# Side-chain preferences of a minibinder directed at a RAMA domain

The target is a RAMA domain-containing protein from Actinomycetes, of which the sequence may represent one domain. Its site combines a strand and adjoining loop with a second loop flanked by helices.

Target sequence: MRRIEIDDDVYAELERHVQGFERPNDVLRRLLLKVDTRPPRIDGVSGRRGKLMPLIEAGLIKPGEKLQHEQTRKGNVYEATVATSGEIVTVKGTYQAPSPALAALVGSQIDGWANWLHAPSGKTLRQLRLKLEQ

Starting 90-residue minibinder: SNEMSDDEIDALFEKFTPKLKKLNKLVEKAEKGEDVDLFEYLPENLPVYIKMREAEEKVGMPFAFSDENGDTVLVSELFSKFFKLLKKQQ

All structures and binding changes are computed predictions rather than measurements. Mutations are always in the binder, and each variant is built on and compared with the best design so far, termed the reference.

## 1. Asp7Glu + Asp10Ile

In the binder's first helix, Asp7 forms a salt bridge with target Lys51, while Asp10 hydrogen-bonds to target Trp113 and lies near target Asp111. Relative to the starting design, this variant is predicted to bind far worse. The prediction yields no reliable arrangement, so new contacts cannot be described. Isoleucine's inability to form a side-chain hydrogen bond may contribute.

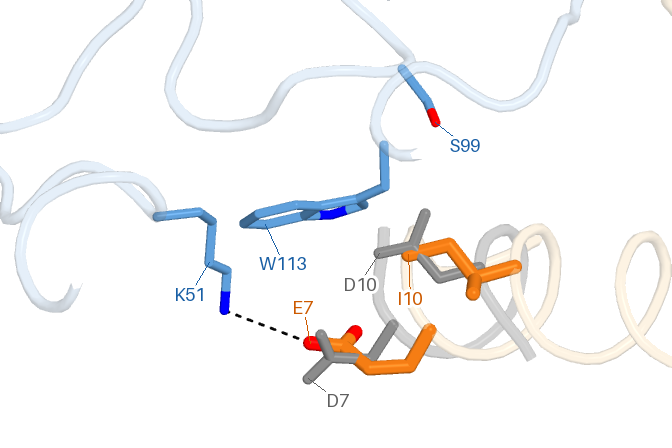
Asp7Glu + Asp10Ile near target Lys51, Ser99 and Trp113, with old side chains gray, new ones orange and target residues blue. Dashes in these pictures mark polar contacts in a single prediction; the text counts only contacts that most of the models share.

## 2. Asp6Glu + Leu74Tyr

Binder Asp6, in the first helix, rests against target Ala97 and Pro100; binder Leu74, in the second strand, grazes target Ser108. Set against the reference, the variant's predicted binding is inferior. Glu6 keeps both contacts and Tyr74 brushes target Lys74 and Ser108, but the binder shifts and its Thr72 loses a hydrogen bond to target Gln71. Either larger side chain might cause the displacement.

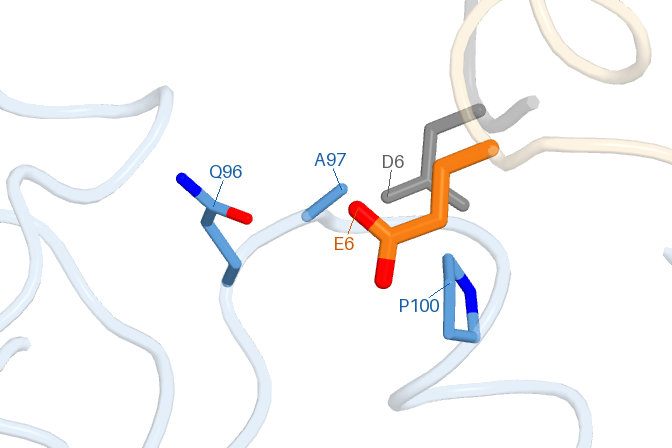
Asp6Glu beside target Gln96, Ala97 and Pro100.

## 3. Glu14Asp + Ser66Ala

Binder Glu14, in the first helix, forms salt bridges with target Arg126 and Arg129, and Ser66, in the first strand, hydrogen-bonds to target Asn115. The predicted verdict is a gain, making this the reference. Asp14 keeps only the Arg126 bridge and approaches the like-charged target Asp111, while Ala66 lightly touches target His69, Ile110 and Asn115. The benefit may come from a shift in pose: binder Asn69 replaces Gly70 in backbone pairing with target Thr72, Gly70 bonds to target His69, and binder Asp71 meets target Gln71.

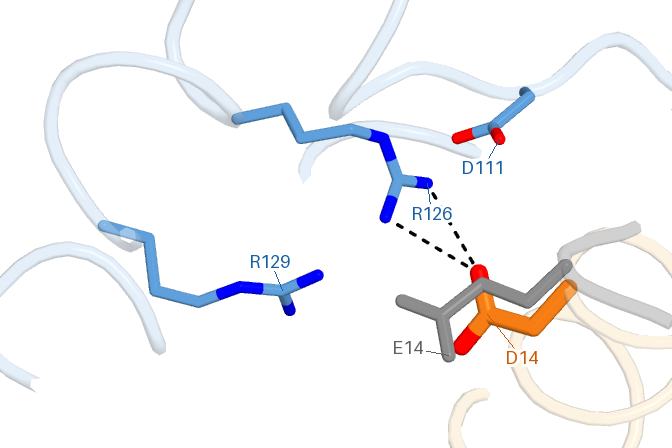
Glu14Asp with target Asp111, Arg126 and Arg129.

## 4. Asp14Glu + Gly70Asn

Binder Asp14 pairs with target Arg126, and the backbone of Gly70, in the second strand, bonds to target His69. These mutations leave the predicted association essentially unaltered, and the reference stands. Glu14 pairs with target Arg129 instead, Asn70 contacts target His69 and bonds to the backbone of target Glu70, and binder Asp71 leaves target Gln71. The exchanges may roughly cancel.

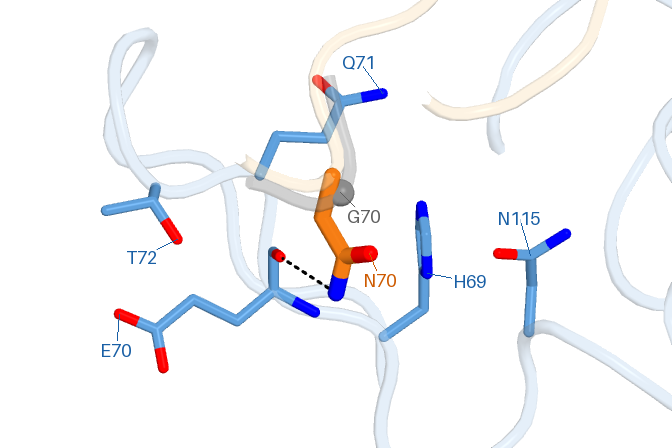
Gly70Asn alongside target His69, Glu70, Gln71 and Thr72.

## 5. Ile9Asn + Phe63Thr

Binder Ile9, in the first helix, and Phe63, in a loop, both lie against target Gln109. With these mutations, the binder is expected to underperform the reference. Thr63 retains that contact, while Asn9 hydrogen-bonds to target Ser99. Other polar contacts form, but binder Asp7 loses target Lys51 and Asp10 loses target Ser99. Reduced nonpolar cover over target Gln109 is a plausible cause.

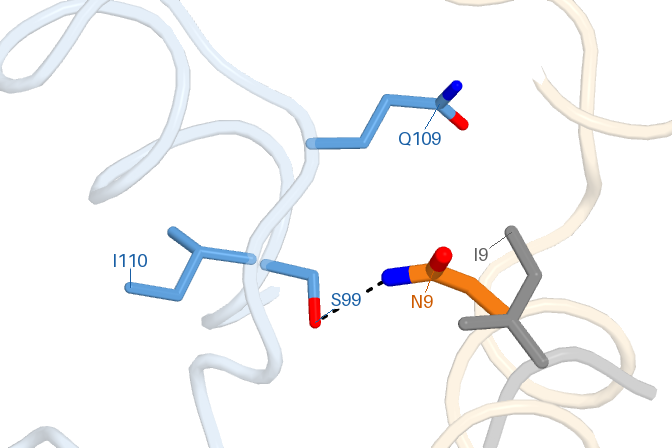
Ile9Asn near target Ser99, Gln109 and Ile110.

## 6. Ala64Ser + Asp71Glu

Binder Ala64, in the first strand, pairs backbones with target Gln109. Asp71, in the second, contacts target Gln71 and Arg73 and bonds to the backbone of target Arg73 and Lys74. Relative to the reference, the variant is predicted to bind better, and both mutations are carried forward. Ser64 adds hydrogen bonds to target Ser108 and the Gln109 backbone, while Glu71 adds packing against target Lys74 and a bond to the target Thr72 backbone. Binder Val59 replaces Ile9 against target Gln109. The extra hydrogen bonds at either position could explain the gain.

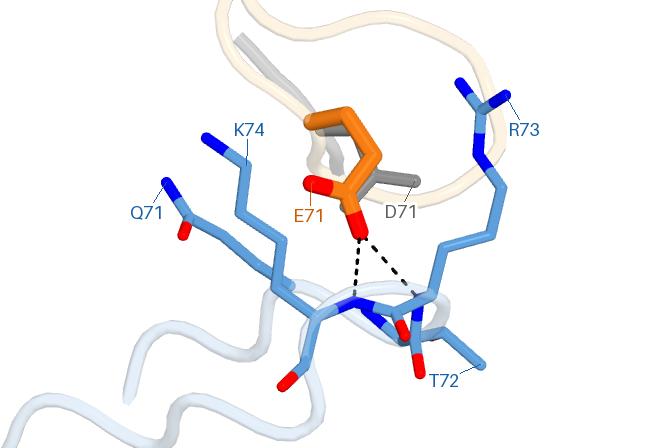
Asp71Glu against target Gln71, Thr72, Arg73 and Lys74.

## 7. Met61Gln + Gly70Asn

Binder Met61 lies in a loop across target Gly107, Ser108 and Gln109, and Gly70 bonds to target His69. Against the reference, predicted binding proves far inferior. Gln61 gains a hydrogen bond to target Gln109 but leaves Gly107, and Asn70 makes the same contacts as in variant 4. Since that variant is predicted to be neutral, losing methionine's nonpolar packing seems the likelier cause.

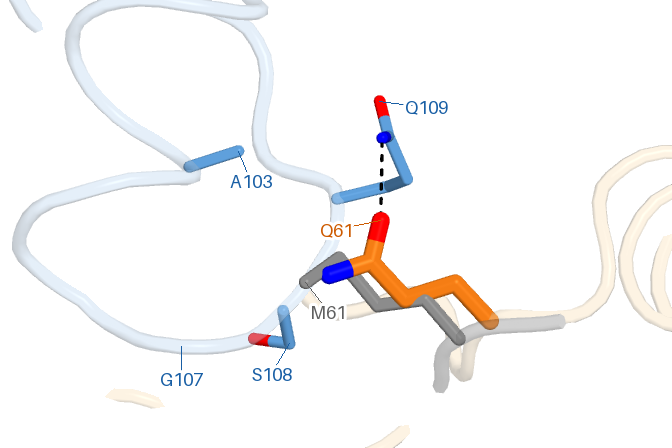
Met61Gln over target Ala103, Gly107, Ser108 and Gln109.

## 8. Asp67Asn + Glu71Ile

Binder Asp67, in the first strand, has no persistent partner, whereas Glu71 bonds to the target backbone from Thr72 to Lys74. The computed verdict is a large loss. Asn67 likewise has no lasting contact, Ile71 meets only target Arg73, and binder Asn69 loses its bonds to target Thr72. This target loop probably needs a hydrogen-bond acceptor, which a hydrocarbon side chain cannot supply.

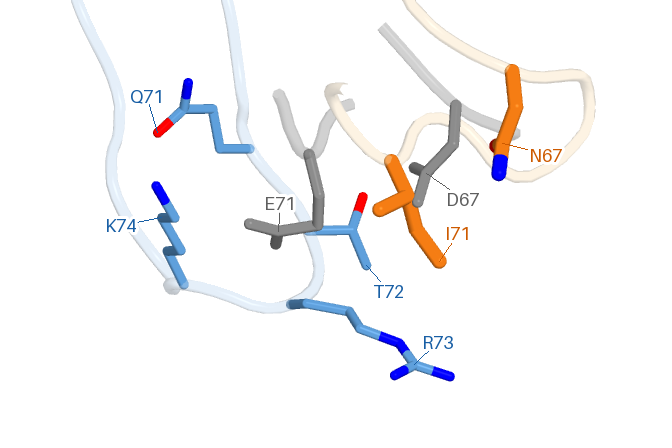
Asp67Asn + Glu71Ile, with target Gln71, Thr72, Arg73 and Lys74.

## 9. Phe13Val + Glu71Asp

Binder Phe13, in the first helix, covers target Gln109, Ile110 and Asp111, while Glu71 engages the target from Gln71 to Lys74. The mutations greatly weaken the modelled association relative to the reference. Val13 loses target Gln109, and Asp71 trades its bonds to the target backbone for a salt bridge with target Arg73. Valine may be too small to replace the ring, although the two effects are not separated.

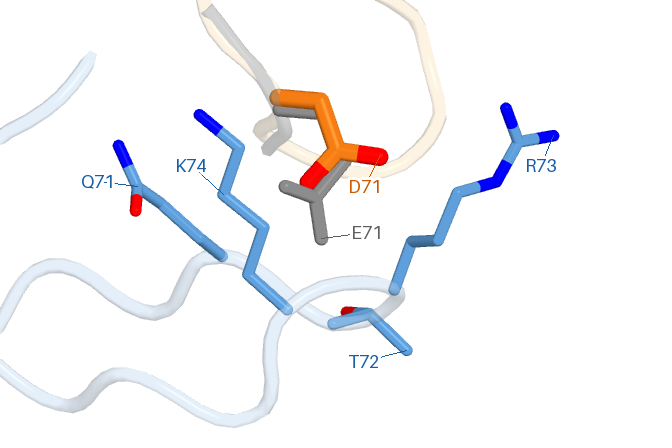
Glu71Asp facing target Gln71, Thr72, Arg73 and Lys74.

## 10. Phe13Met + Ala66Leu

Binder Phe13 spans target Gln109 to Asp111, and Ala66 sits lightly by target His69, Ile110 and Asn115. This variant is predicted to fall far short of the reference. Met13 reaches only target Asp111. Leu66 presses on target His69 and Ile110, and binder Asn69 and Gly70 lose their backbone bonds to the target. Lost ring packing and crowding by leucine may both contribute.

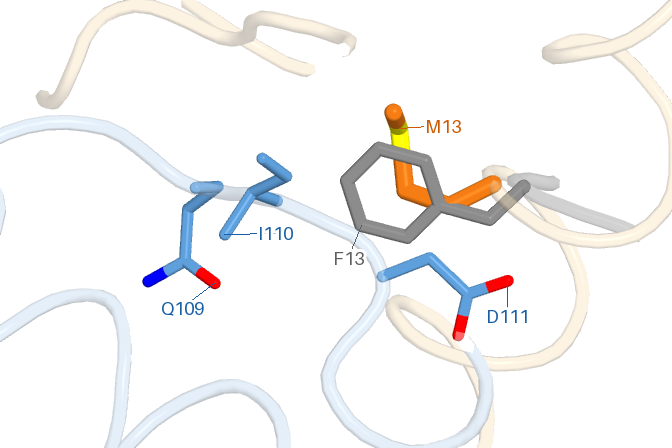
Phe13Met beside target Gln109, Ile110 and Asp111.

## 11. Ile9Pro + Met61Lys

Binder Ile9 now only grazes target Gln109, while Met61 covers target Gly107 to Gln109. Relative to the reference, the variant is expected to bind far worse. No dependable complex emerges. Proline could disrupt the first helix, and lysine could place a charge where nonpolar packing is preferred.

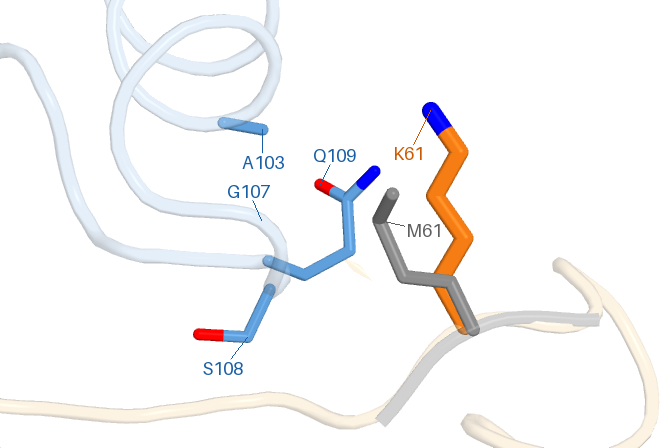
Met61Lys, laid onto the earlier design's pose, with target Ala103, Gly107, Ser108 and Gln109.

## 12. Asp6Met + Pro62Lys

Binder Asp6 touches target Ala97 and Pro100, and the loop residue Pro62 shares a backbone hydrogen bond with target Gln109. Compared with the reference, computed binding is markedly inferior. All these contacts survive, and Met6 adds target Gln96, so contacts do not explain the result. Proline's rigidity may help hold the binder loop in shape.

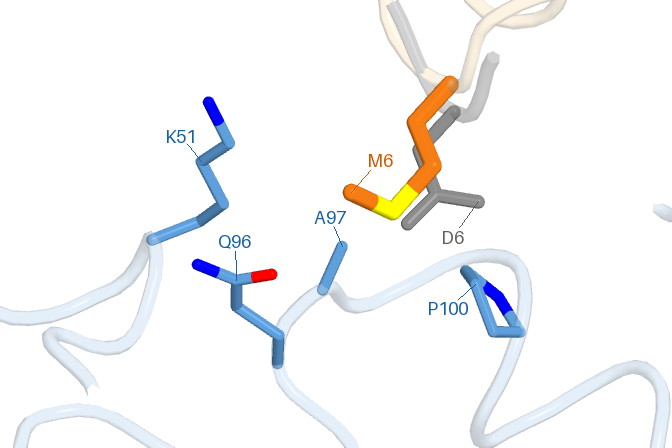
Asp6Met near target Lys51, Gln96, Ala97 and Pro100.

## 13. Ser64Glu + Phe65Tyr

In the binder's first strand, Ser64 bonds to target Ser108 and Gln109, and Phe65 skims target Ile110. The prediction is a large loss. Glu64 gains a salt bridge with target Lys74 but gives up serine's extra bond to the target Gln109 backbone, and Tyr65 has no stable contact. Binder Asn69 and Gly70 lose their backbone bonds to the target, suggesting that added bulk misaligns the hairpin.

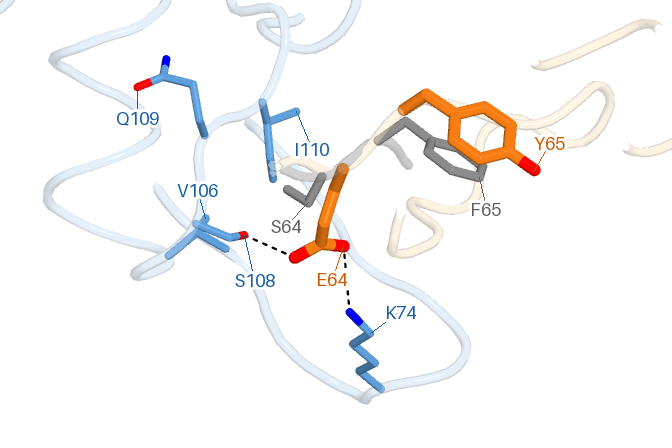
Ser64Glu + Phe65Tyr among target Lys74, Val106, Ser108, Gln109 and Ile110.

## 14. Phe13Leu + Leu74Ile

Binder Phe13 lies over target Gln109 to Asp111, and Leu74 just reaches target Ser108. These mutations sharply weaken the predicted association. Both replacements keep their partners, yet binder Asn69 loses its backbone pairing with target Thr72, Gly70 its bond to target His69, and Asp6 its contact with target Ala97. Leucine may seat the helix less well than a flat ring, though Ile74 could also contribute.

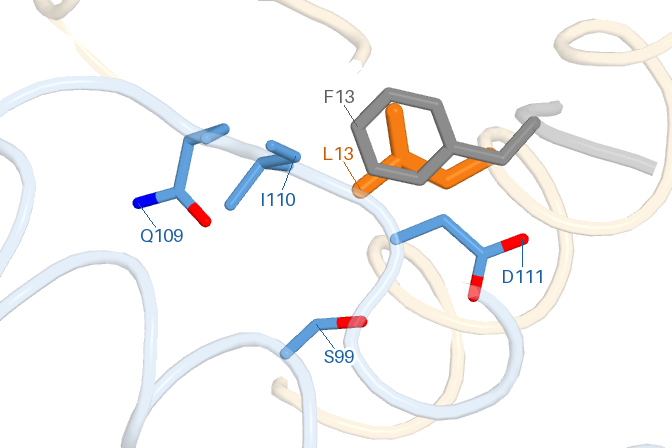
Phe13Leu with target Ser99, Gln109, Ile110 and Asp111.

## 15. Phe63Trp + Glu71Asp

Binder Phe63 rests on target Gln109, and Glu71 bonds to the target backbone from Thr72 to Lys74. With these mutations, the binder is predicted to outperform the reference and replaces it. Trp63 stays on target Gln109, perhaps covering it more fully. Asp71 loses packing against target Lys74 but keeps all three backbone partners, suggesting that Phe13Val is the main liability in variant 9.

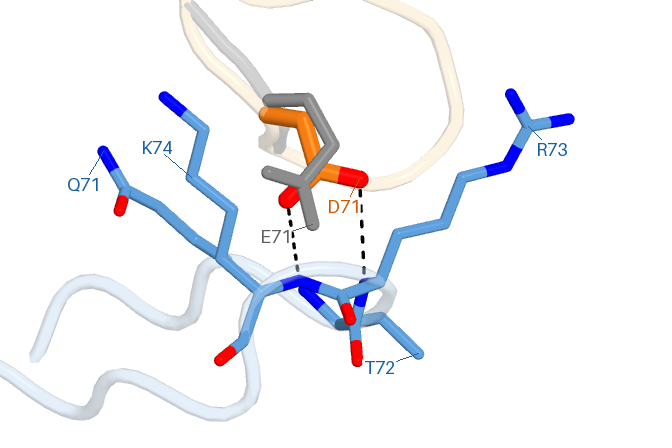
Glu71Asp next to target Gln71, Thr72, Arg73 and Lys74.

## 16. Asp10Ile + Met61Ser

Binder Asp10 hydrogen-bonds to target Ser99 near target Asp111, and Met61 covers target Gly107 to Gln109. Relative to the reference, the variant is predicted to bind far worse. Ile10 contacts target Trp113 instead, and Ser61 offers only a hydrogen bond to target Gln109. Removing the repulsion from target Asp111 apparently cannot offset the lost bond and packing.

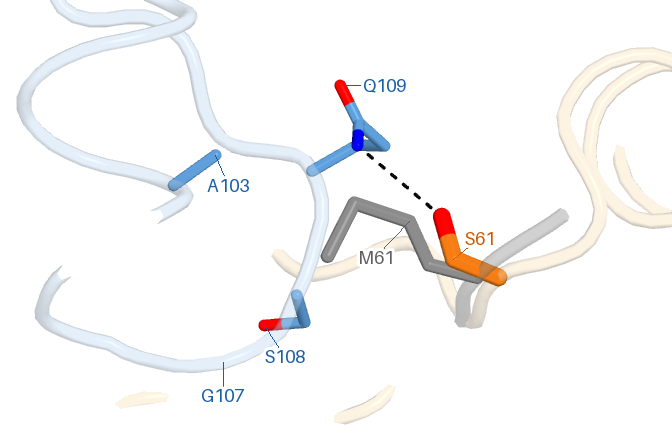
Met61Ser by target Ala103, Gly107, Ser108 and Gln109.

## The final design and the target's preferences

The best design is variant 15, carrying Glu14Asp + Phe63Trp + Ala64Ser + Ser66Ala, with position 71 back at its original aspartate. It is predicted to bind far better than the start, through a confidently modelled interface.

Final sequence: SNEMSDDEIDALFDKFTPKLKKLNKLVEKAEKGEDVDLFEYLPENLPVYIKMREAEEKVGMPWSFADENGDTVLVSELFSKFFKLLKKQQ

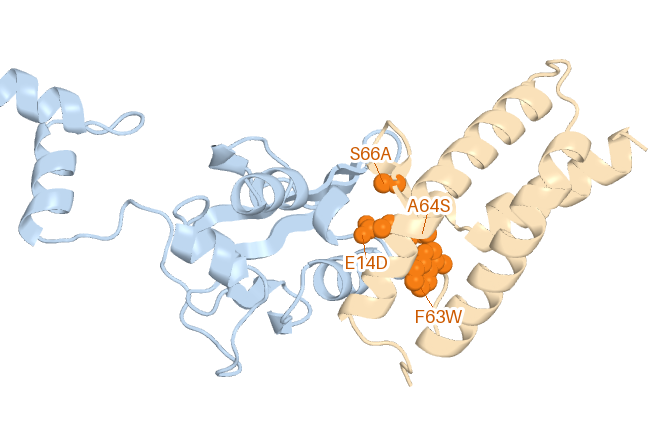
The final complex, target pale blue and binder pale orange, with side chains that differ from the start as orange spheres.

Because mutations come in pairs, individual preferences remain inferences. Around target Gly107 to Asp111, the predictions favor binder Phe13, Met61 and an aromatic residue at 63 for packing, with Pro62 and a small, hydrogen-bonding Ser64 pairing with the Gln109 backbone. Along target His69 to Lys74, they favor intact backbone bonds from binder Asn69 and Gly70, a small residue at 66, and either acid at 71. In the binder's first helix, they favor aspartate at 6 and 10, and an acid at 14 facing the target's arginines.

The predictions disfavor aliphatic replacements for binder Phe13, polar or charged replacements for Met61, isoleucine at 10 or 71, proline at 9, and bulk at 64 or 66. A new salt bridge appears to be poor compensation for lost hydrogen bonds to the target's backbone.